The target was a LytTR family transcriptional regulator from Eubacteriales, possibly a single domain of it.

Target sequence: MQLSALNGNKNDTLINVDFDEIIYFETSTIIHKVILHCKNRQVEFYSKMKDVENMIDERFCRCHNSFLINKDKIKEIDKKNRIVYMINGEECLVSTRGIKKLLNSEKEI

Starting binder sequence: QNEFERFKKRILQFIENYKIDKEFVKLLEKALEIIEEKKLSPSKYGFNILQIMLIYMSGSEEVAKKFLKEMIKALKKQ

A model of the two together, with the target as the first chain:
């Protein structure tokens, strides 16, 4: 049963998601709204991406202004084109700064 | 254990880096204590706590406290 949190309205409800389901966060076209991408669903909530980035843990990398990815869910990194392919078959962009962050953290893991 | 320590570290950094009132700090610490004592999965509760912290920082502090109190009650019953 999906909770009313799937409506994503004004943080008046909680989204019930297991942290291990999270593949990546993406900025929405709606200001201060974030899209949470899981294996089988998407959920939206109000937040700045920077606040999510600052409060989440080291598994996540802000590889692009629009993407905060779970490094444990990376399938492949295309360094030449600066694209990361996630295990759910989706892809996220990687900025020039982001590629350095991503490769350094992958090496340490 | 590594997952719990990672989880705990992020919550402690939140408390240290932001001006959080004493009641909310106590509630966060209580939730951490129960999760550790009962060896509960941080992955199961981690996003809910992240959302509660985001709600607190958005200015809806009493809503965040209410959610955290409800979560603590549920944790005690695990």
């Amino acid at each position: 049963m999906q909770l009313s949190a799937l409506n994503g309205n004004k943080n008046d409800t909680l989204i019930n998601v297991d942290f291990d389901e999270i593949i990546y966060f993406e900025t929405s076209t709606i200001i201060h709204k974030v899209i949470l991408h899981c294996k089988n669903r998407q959920v939206e909530f109000y937040s700045k991406m920077k606040d999510v980035e600052n409060m989440i843990d080291e598994r996540f990398c802000r590889c692009h202004n629009s993407f905060l990815i779970n490094k444990d869910k990376i399938k492949e990194i295309d360094k030449k084109n600066r694209i990361v392919y996630m295990i759910n078959g989706e892809e996220c962009l990687v900025s020039t700064r982001g590629i350095k962050k991503l490769l350094n953290s992958e090496k340490e893991i | 254990q590594n997952e719990f320590e990672r989880f705990k570290k992020r919550i402690l950094q939140f408390i240290e880096n932001y001006k959080i009132d004493k009641e909310f700090v106590k509630l966060l610490e209580k939730a951490l204590e129960i999760i550790e004592e009962k060896k509960l999965s941080p992955s199961k509760y981690g996003f809910n706590i992240l959302q509660i912290m985001l709600i607190y920082m958005s200015g809806s502090e009493e809503v965040a406290k209410k959610f955290l109190k409800e979560m603590i009650k549920a944790l005690k019953k695990q």

All structures and binding effects here are model predictions, and experiments might show something different.

For the F47Y variant, predicted binding to the target deteriorated. Phe47, in the binder's third helix, had sat in a hydrophobic patch formed by target Ile15, Val17, Phe19, Ile22, Phe25, Leu36 and Phe45. Tyrosine lost Ile15, Phe25 and Phe45, and binder Gln51 lost its hydrogen bond to the target Ile15 backbone. The added hydroxyl probably suited these nonpolar surroundings poorly.

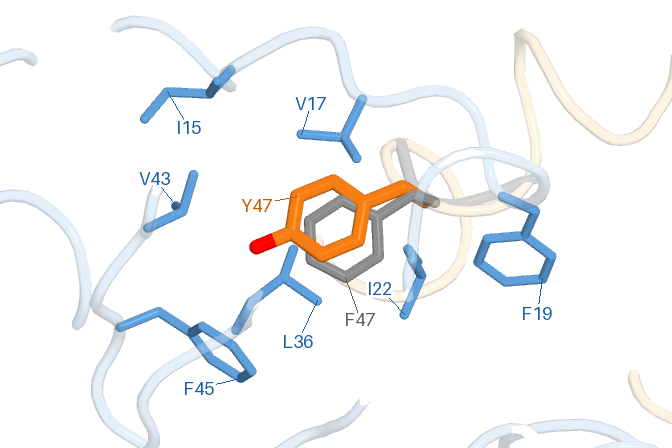
F47Y beside target Ile15, Val17, Phe19 and Phe45, with the old side chain gray, the new one orange and target residues blue. These views use one predicted model apiece and draw its polar contacts as dashes; some don't hold up in repeat predictions, and the text doesn't count them.

Given F47Y + S58D, the variant was expected to fall short of the running best, still the starting design. Tyr47 kept only target Val17, Phe19 and Leu36, and the Gln51 hydrogen bond disappeared again. Binder position 58 made no steady contact as serine or aspartate, so the tyrosine was the likelier cause.

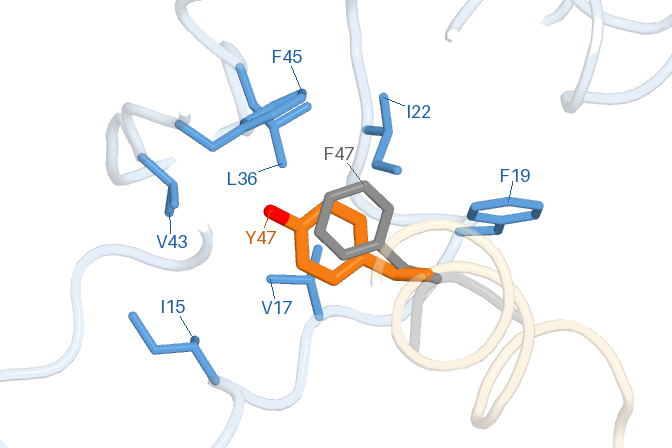
F47Y in the double mutant, with target Val17, Phe19, Ile22 and Leu36.

The Q51T mutant was predicted to be strongly affinity-reducing. Gln51, one helical turn from Phe47, had rested against target Leu14 and Ile15 and hydrogen-bonded to the Ile15 backbone. With threonine, the binder could not be placed reliably on the target. The short, branched side chain presumably could not reach that backbone, though no new contacts were available to check this.

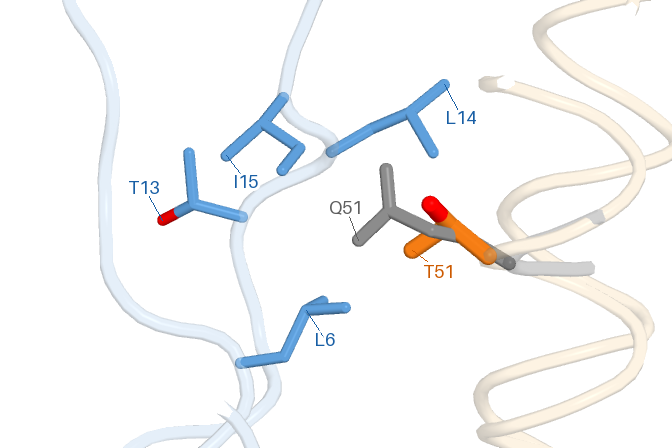
Q51T near target Thr13, Leu14 and Ile15.

F47W appeared detrimental to modelled binding. Tryptophan kept target Val17, Phe25, Leu36 and Phe45 and formed a hydrogen bond to the Ile15 backbone. However, it gave up Phe19 and Ile22, and binder Gln51 no longer leaned on Ile15. The larger ring seemed to fit the patch less well than phenylalanine.

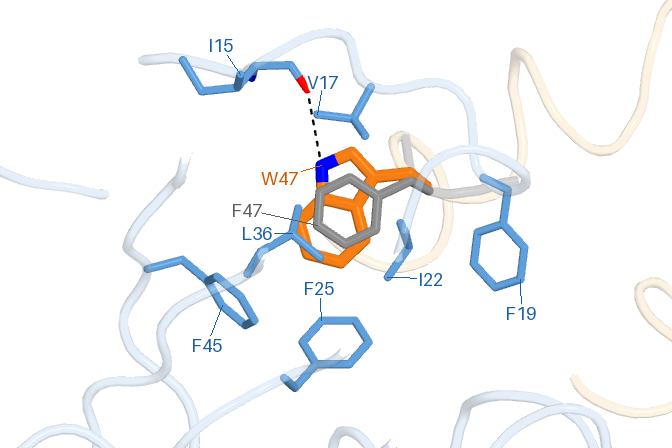
F47W among target Ile15, Val17, Phe19, Phe25 and Phe45.

As a result of Q13K + Y18N, predicted affinity increased, and this variant became the running best. Binder Gln13, in the first helix, had had no steady partner, and lysine there only grazed target Asn54. Binder Tyr18, in a loop, had brushed the same residue, while asparagine made no lasting contact. These marginal contacts did not explain the gain, and neither mutation was tested alone.

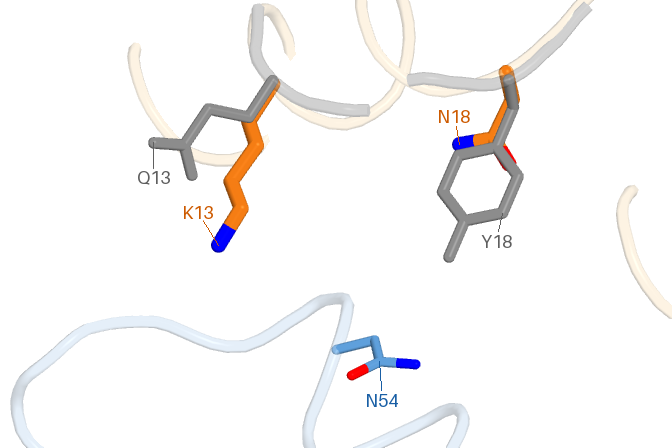
Q13K and Y18N with target Asn54.

With F67L, binding probably persisted about unchanged, and the mutation was not kept. Phe67, in the binder's fourth helix, had lain against target Leu6, Asp12, Thr13 and Leu14. Leucine retained Asp12 and Leu14, and binder Val63 also reached Asp12. A smaller hydrophobic side chain was apparently enough here.

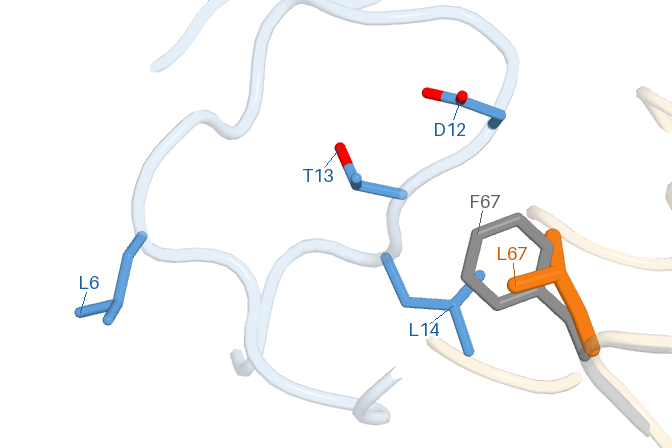
F67L beside target Leu6, Asp12, Thr13 and Leu14.

Given F47L, the variant was expected to bind far less well than the running best. Leucine touched only target Ile15 and Val17, leaving Ile22, Phe25, Leu36 and Phe45 behind, and binder Asn48 lost a hydrogen bond to target Asn16. Together with the tyrosine and tryptophan results, this suggested that the patch needed the size and shape of a phenyl ring as well as hydrophobicity.

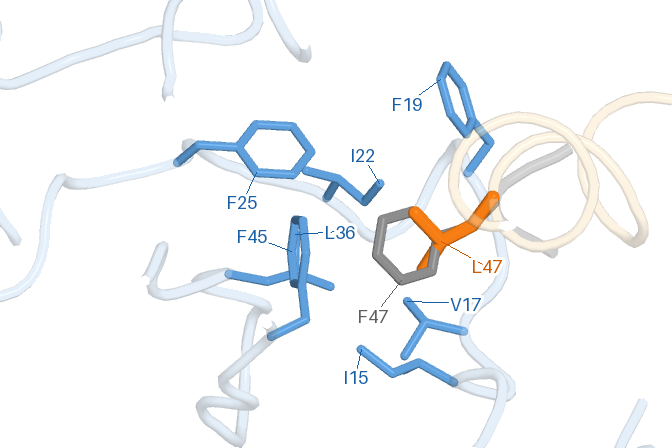
F47L with target Ile15, Val17, Ile22, Phe25, Leu36 and Phe45.

R10G + F14K was classed as affinity-reducing in the prediction. Arg10, in the binder's first helix, had contacted target Phe19, Met55 and Ile56 and formed a salt bridge with Asp57, all of which glycine lost. Lys14 stayed on target Met55, as Phe14 had, and added contact with Asn54, including a hydrogen bond to its backbone. The lost side chain, glycine's tendency to loosen helices or the lost ring could each have contributed.

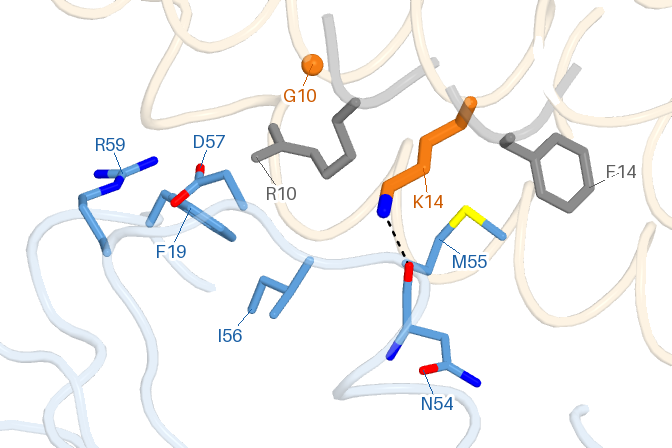
R10G and F14K with target Phe19, Asn54, Met55, Ile56 and Asp57.

F14I appeared to harm predicted binding. Isoleucine still touched target Met55, but neighbouring binder Arg10 traded its Phe19 contact and Asp57 salt bridge for hydrogen bonds to the target backbone at Asn54 and Ile56. Binder Arg6 also left target Arg59. The Phe14 ring may have helped position this helix as well as covering the methionine.

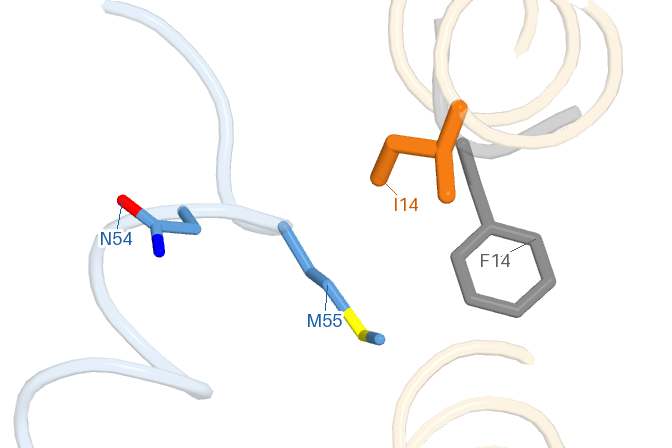
F14I beside target Asn54 and Met55.

With E3G + R6H, computed affinity decreased. Near the start of the binder's first helix, Glu3 had formed a salt bridge with target Arg59, and Arg6 another with target Glu58. Gly3 made no steady contact, while His6 touched Glu58 and hydrogen-bonded to it. Losing the ion pairs may have outweighed the removal of like-charge pairings with target Asp20 and Arg59, although the two mutations could not be separated.

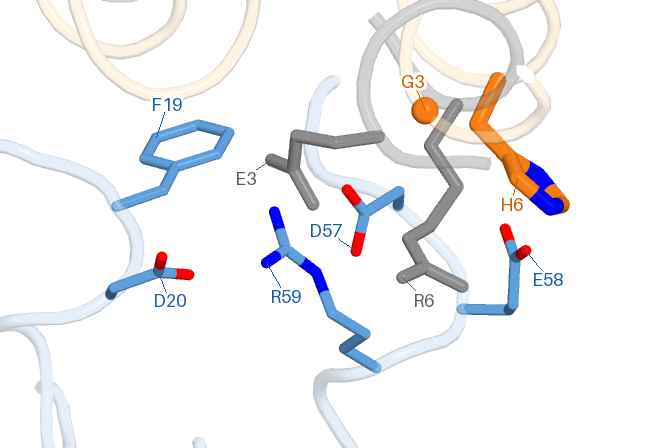
E3G and R6H with target Asp20, Glu58 and Arg59.

For the R10K variant, binding probably weakened. Lysine touched target Ile56 and Asp57 and hydrogen-bonded to the Ile56 backbone, but lacked arginine's contacts with Phe19 and Met55 and its salt bridge to Asp57. Keeping a positive charge was evidently not sufficient.

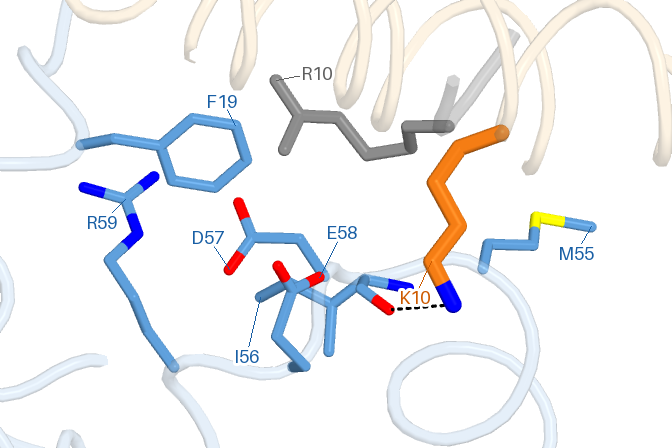
R10K with target Phe19, Met55, Ile56 and Asp57.

Given R6E + L54F, the variant was expected to fall far short of the running best. Binder Glu6 replaced the salt bridge to target Glu58 with a like-charge pairing. In the binder's third helix, Phe54 kept the leucine's contacts with target Asp51, Val52 and Met55 and added Phe45 and Ser47. Meanwhile, binder Arg10 lost Phe19, Met55 and its salt bridge. Charge repulsion, crowding by the larger ring or both could have been responsible.

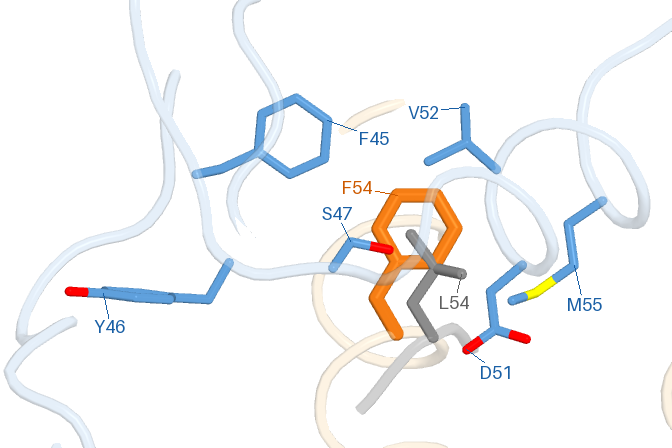
L54F with target Phe45, Ser47, Asp51, Val52 and Met55.

The R10M mutant was predicted to be affinity-enhancing and became the running best, carrying Lys13 and Asn18 with it. Methionine kept contact with target Phe19 and Ile56, and binder Phe47 regained Phe19. The gain came despite the loss of the salt bridges from binder positions 10 and 6 to target Asp57 and Glu58. A long, uncharged side chain probably suited this hydrophobic spot while avoiding repulsion from target Arg59. Consistent with that, neither glycine nor lysine had touched Phe19.

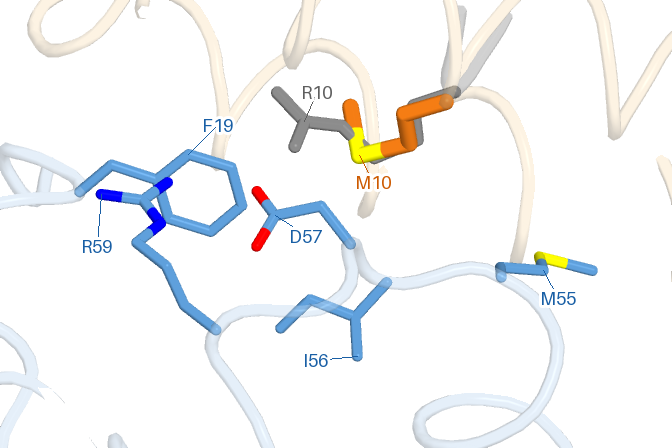
R10M with target Phe19, Ile56, Asp57 and Arg59.

E3N + R6Y appeared inconsequential for predicted binding and was not carried forward. Binder Asn3 replaced a like-charge pairing with a hydrogen bond to target Asp20. Tyr6 lay along target Asp57, Glu58 and Arg59, where arginine had touched Asp57 and Arg59. Binder Lys13 gained hydrogen bonds to the target backbone, but Met10 and Phe47 both lost target Phe19, so gains and losses may have cancelled.

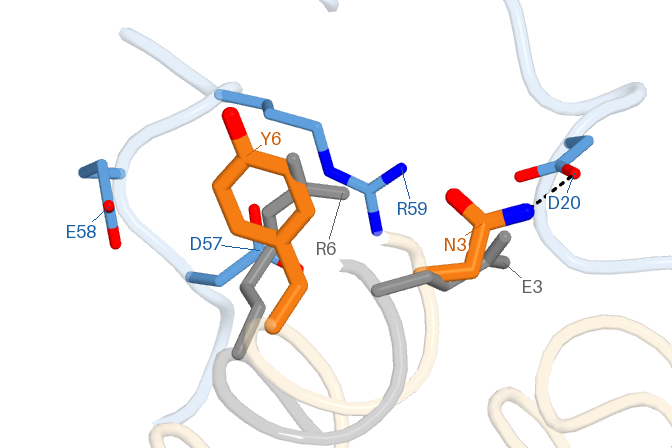
E3N and R6Y with target Asp20, Asp57, Glu58 and Arg59.

When F67L was made in the Met10 background, predicted affinity held, and the running best was retained. Leucine kept target Leu14 but dropped the ring's contacts with Asp12 and Thr13. Leu14 was the partner preserved in both leucine variants, suggesting that it was the one that mattered here.

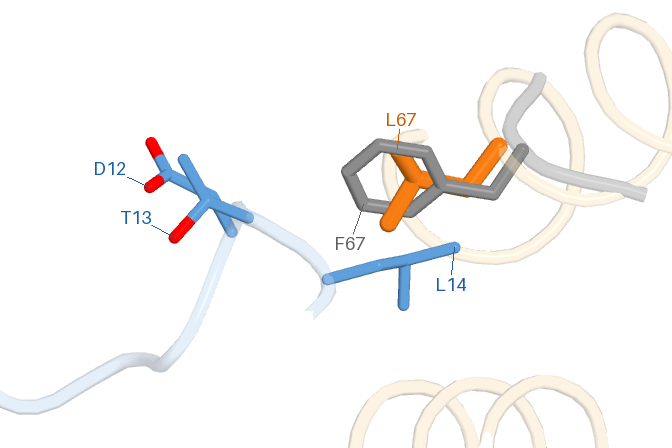
F67L beside target Asp12, Thr13 and Leu14.

For the R6Q + Y45R variant, binding probably deteriorated. Binder Gln6 still touched target Arg59 but lost arginine's contact with Asp57. Position 45, in the binder's third helix, had no steady target contact before or after. A new salt bridge from binder Lys44 to target Asp18 did not rescue the variant, and the contacts left unclear which mutation was responsible.

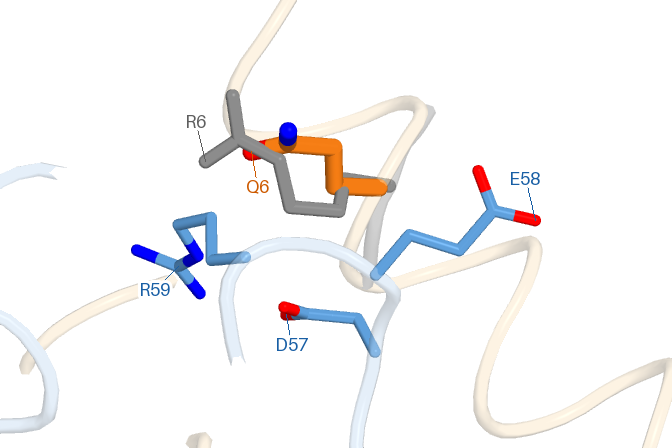
R6Q with target Asp57, Glu58 and Arg59.

The best design overall carried R10M + Q13K + Y18N. It had a confidently modelled interface and was predicted to bind far better than the starting design.

Final binder sequence: QNEFERFKKMILKFIENNKIDKEFVKLLEKALEIIEEKKLSPSKYGFNILQIMLIYMSGSEEVAKKFLKEMIKALKKQ

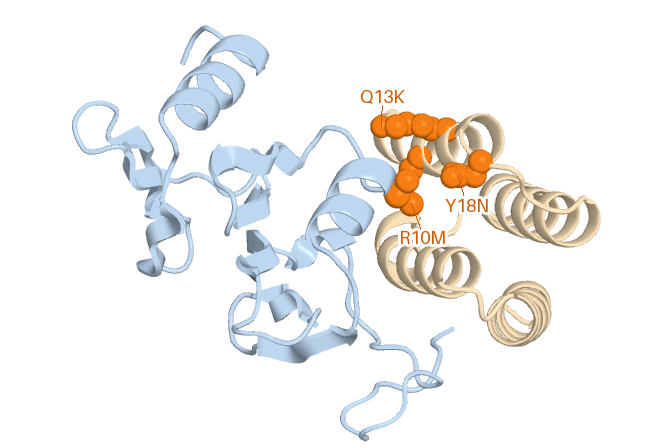
The final complex, with the target pale blue, the binder pale orange and the side chains that differ from the start as orange spheres.

For this target, the predictions favored a hydrophobic interface anchored by hydrogen bonds to the target backbone. Binder position 47 needed phenylalanine for the patch around target Val17, Phe19, Phe25, Leu36 and Phe45, where tyrosine, tryptophan and especially leucine fared worse. Position 51 preferred glutamine, which reached the target Ile15 backbone, far above threonine. Position 10 did best with uncharged methionine against target Phe19 and Ile56, and position 14 preferred phenylalanine to isoleucine over Met55. Binder Leu50, Leu54 and Met57 also covered target Met55, and Ser43 hydrogen-bonded to target Asp18 and the Phe19 backbone, though none of these was varied alone.

The edges were more tolerant. Position 67 accepted phenylalanine or leucine against target Leu14, Asn3 with Tyr6 was neutral, and Lys13 with Asn18 was favored as a pair for unclear reasons. The predictions argued against glycine-containing mutation pairs in the first helix, against combining Glu6 with Phe54, and against assuming that an extra hydrogen bond or salt bridge would repay lost hydrophobic contact.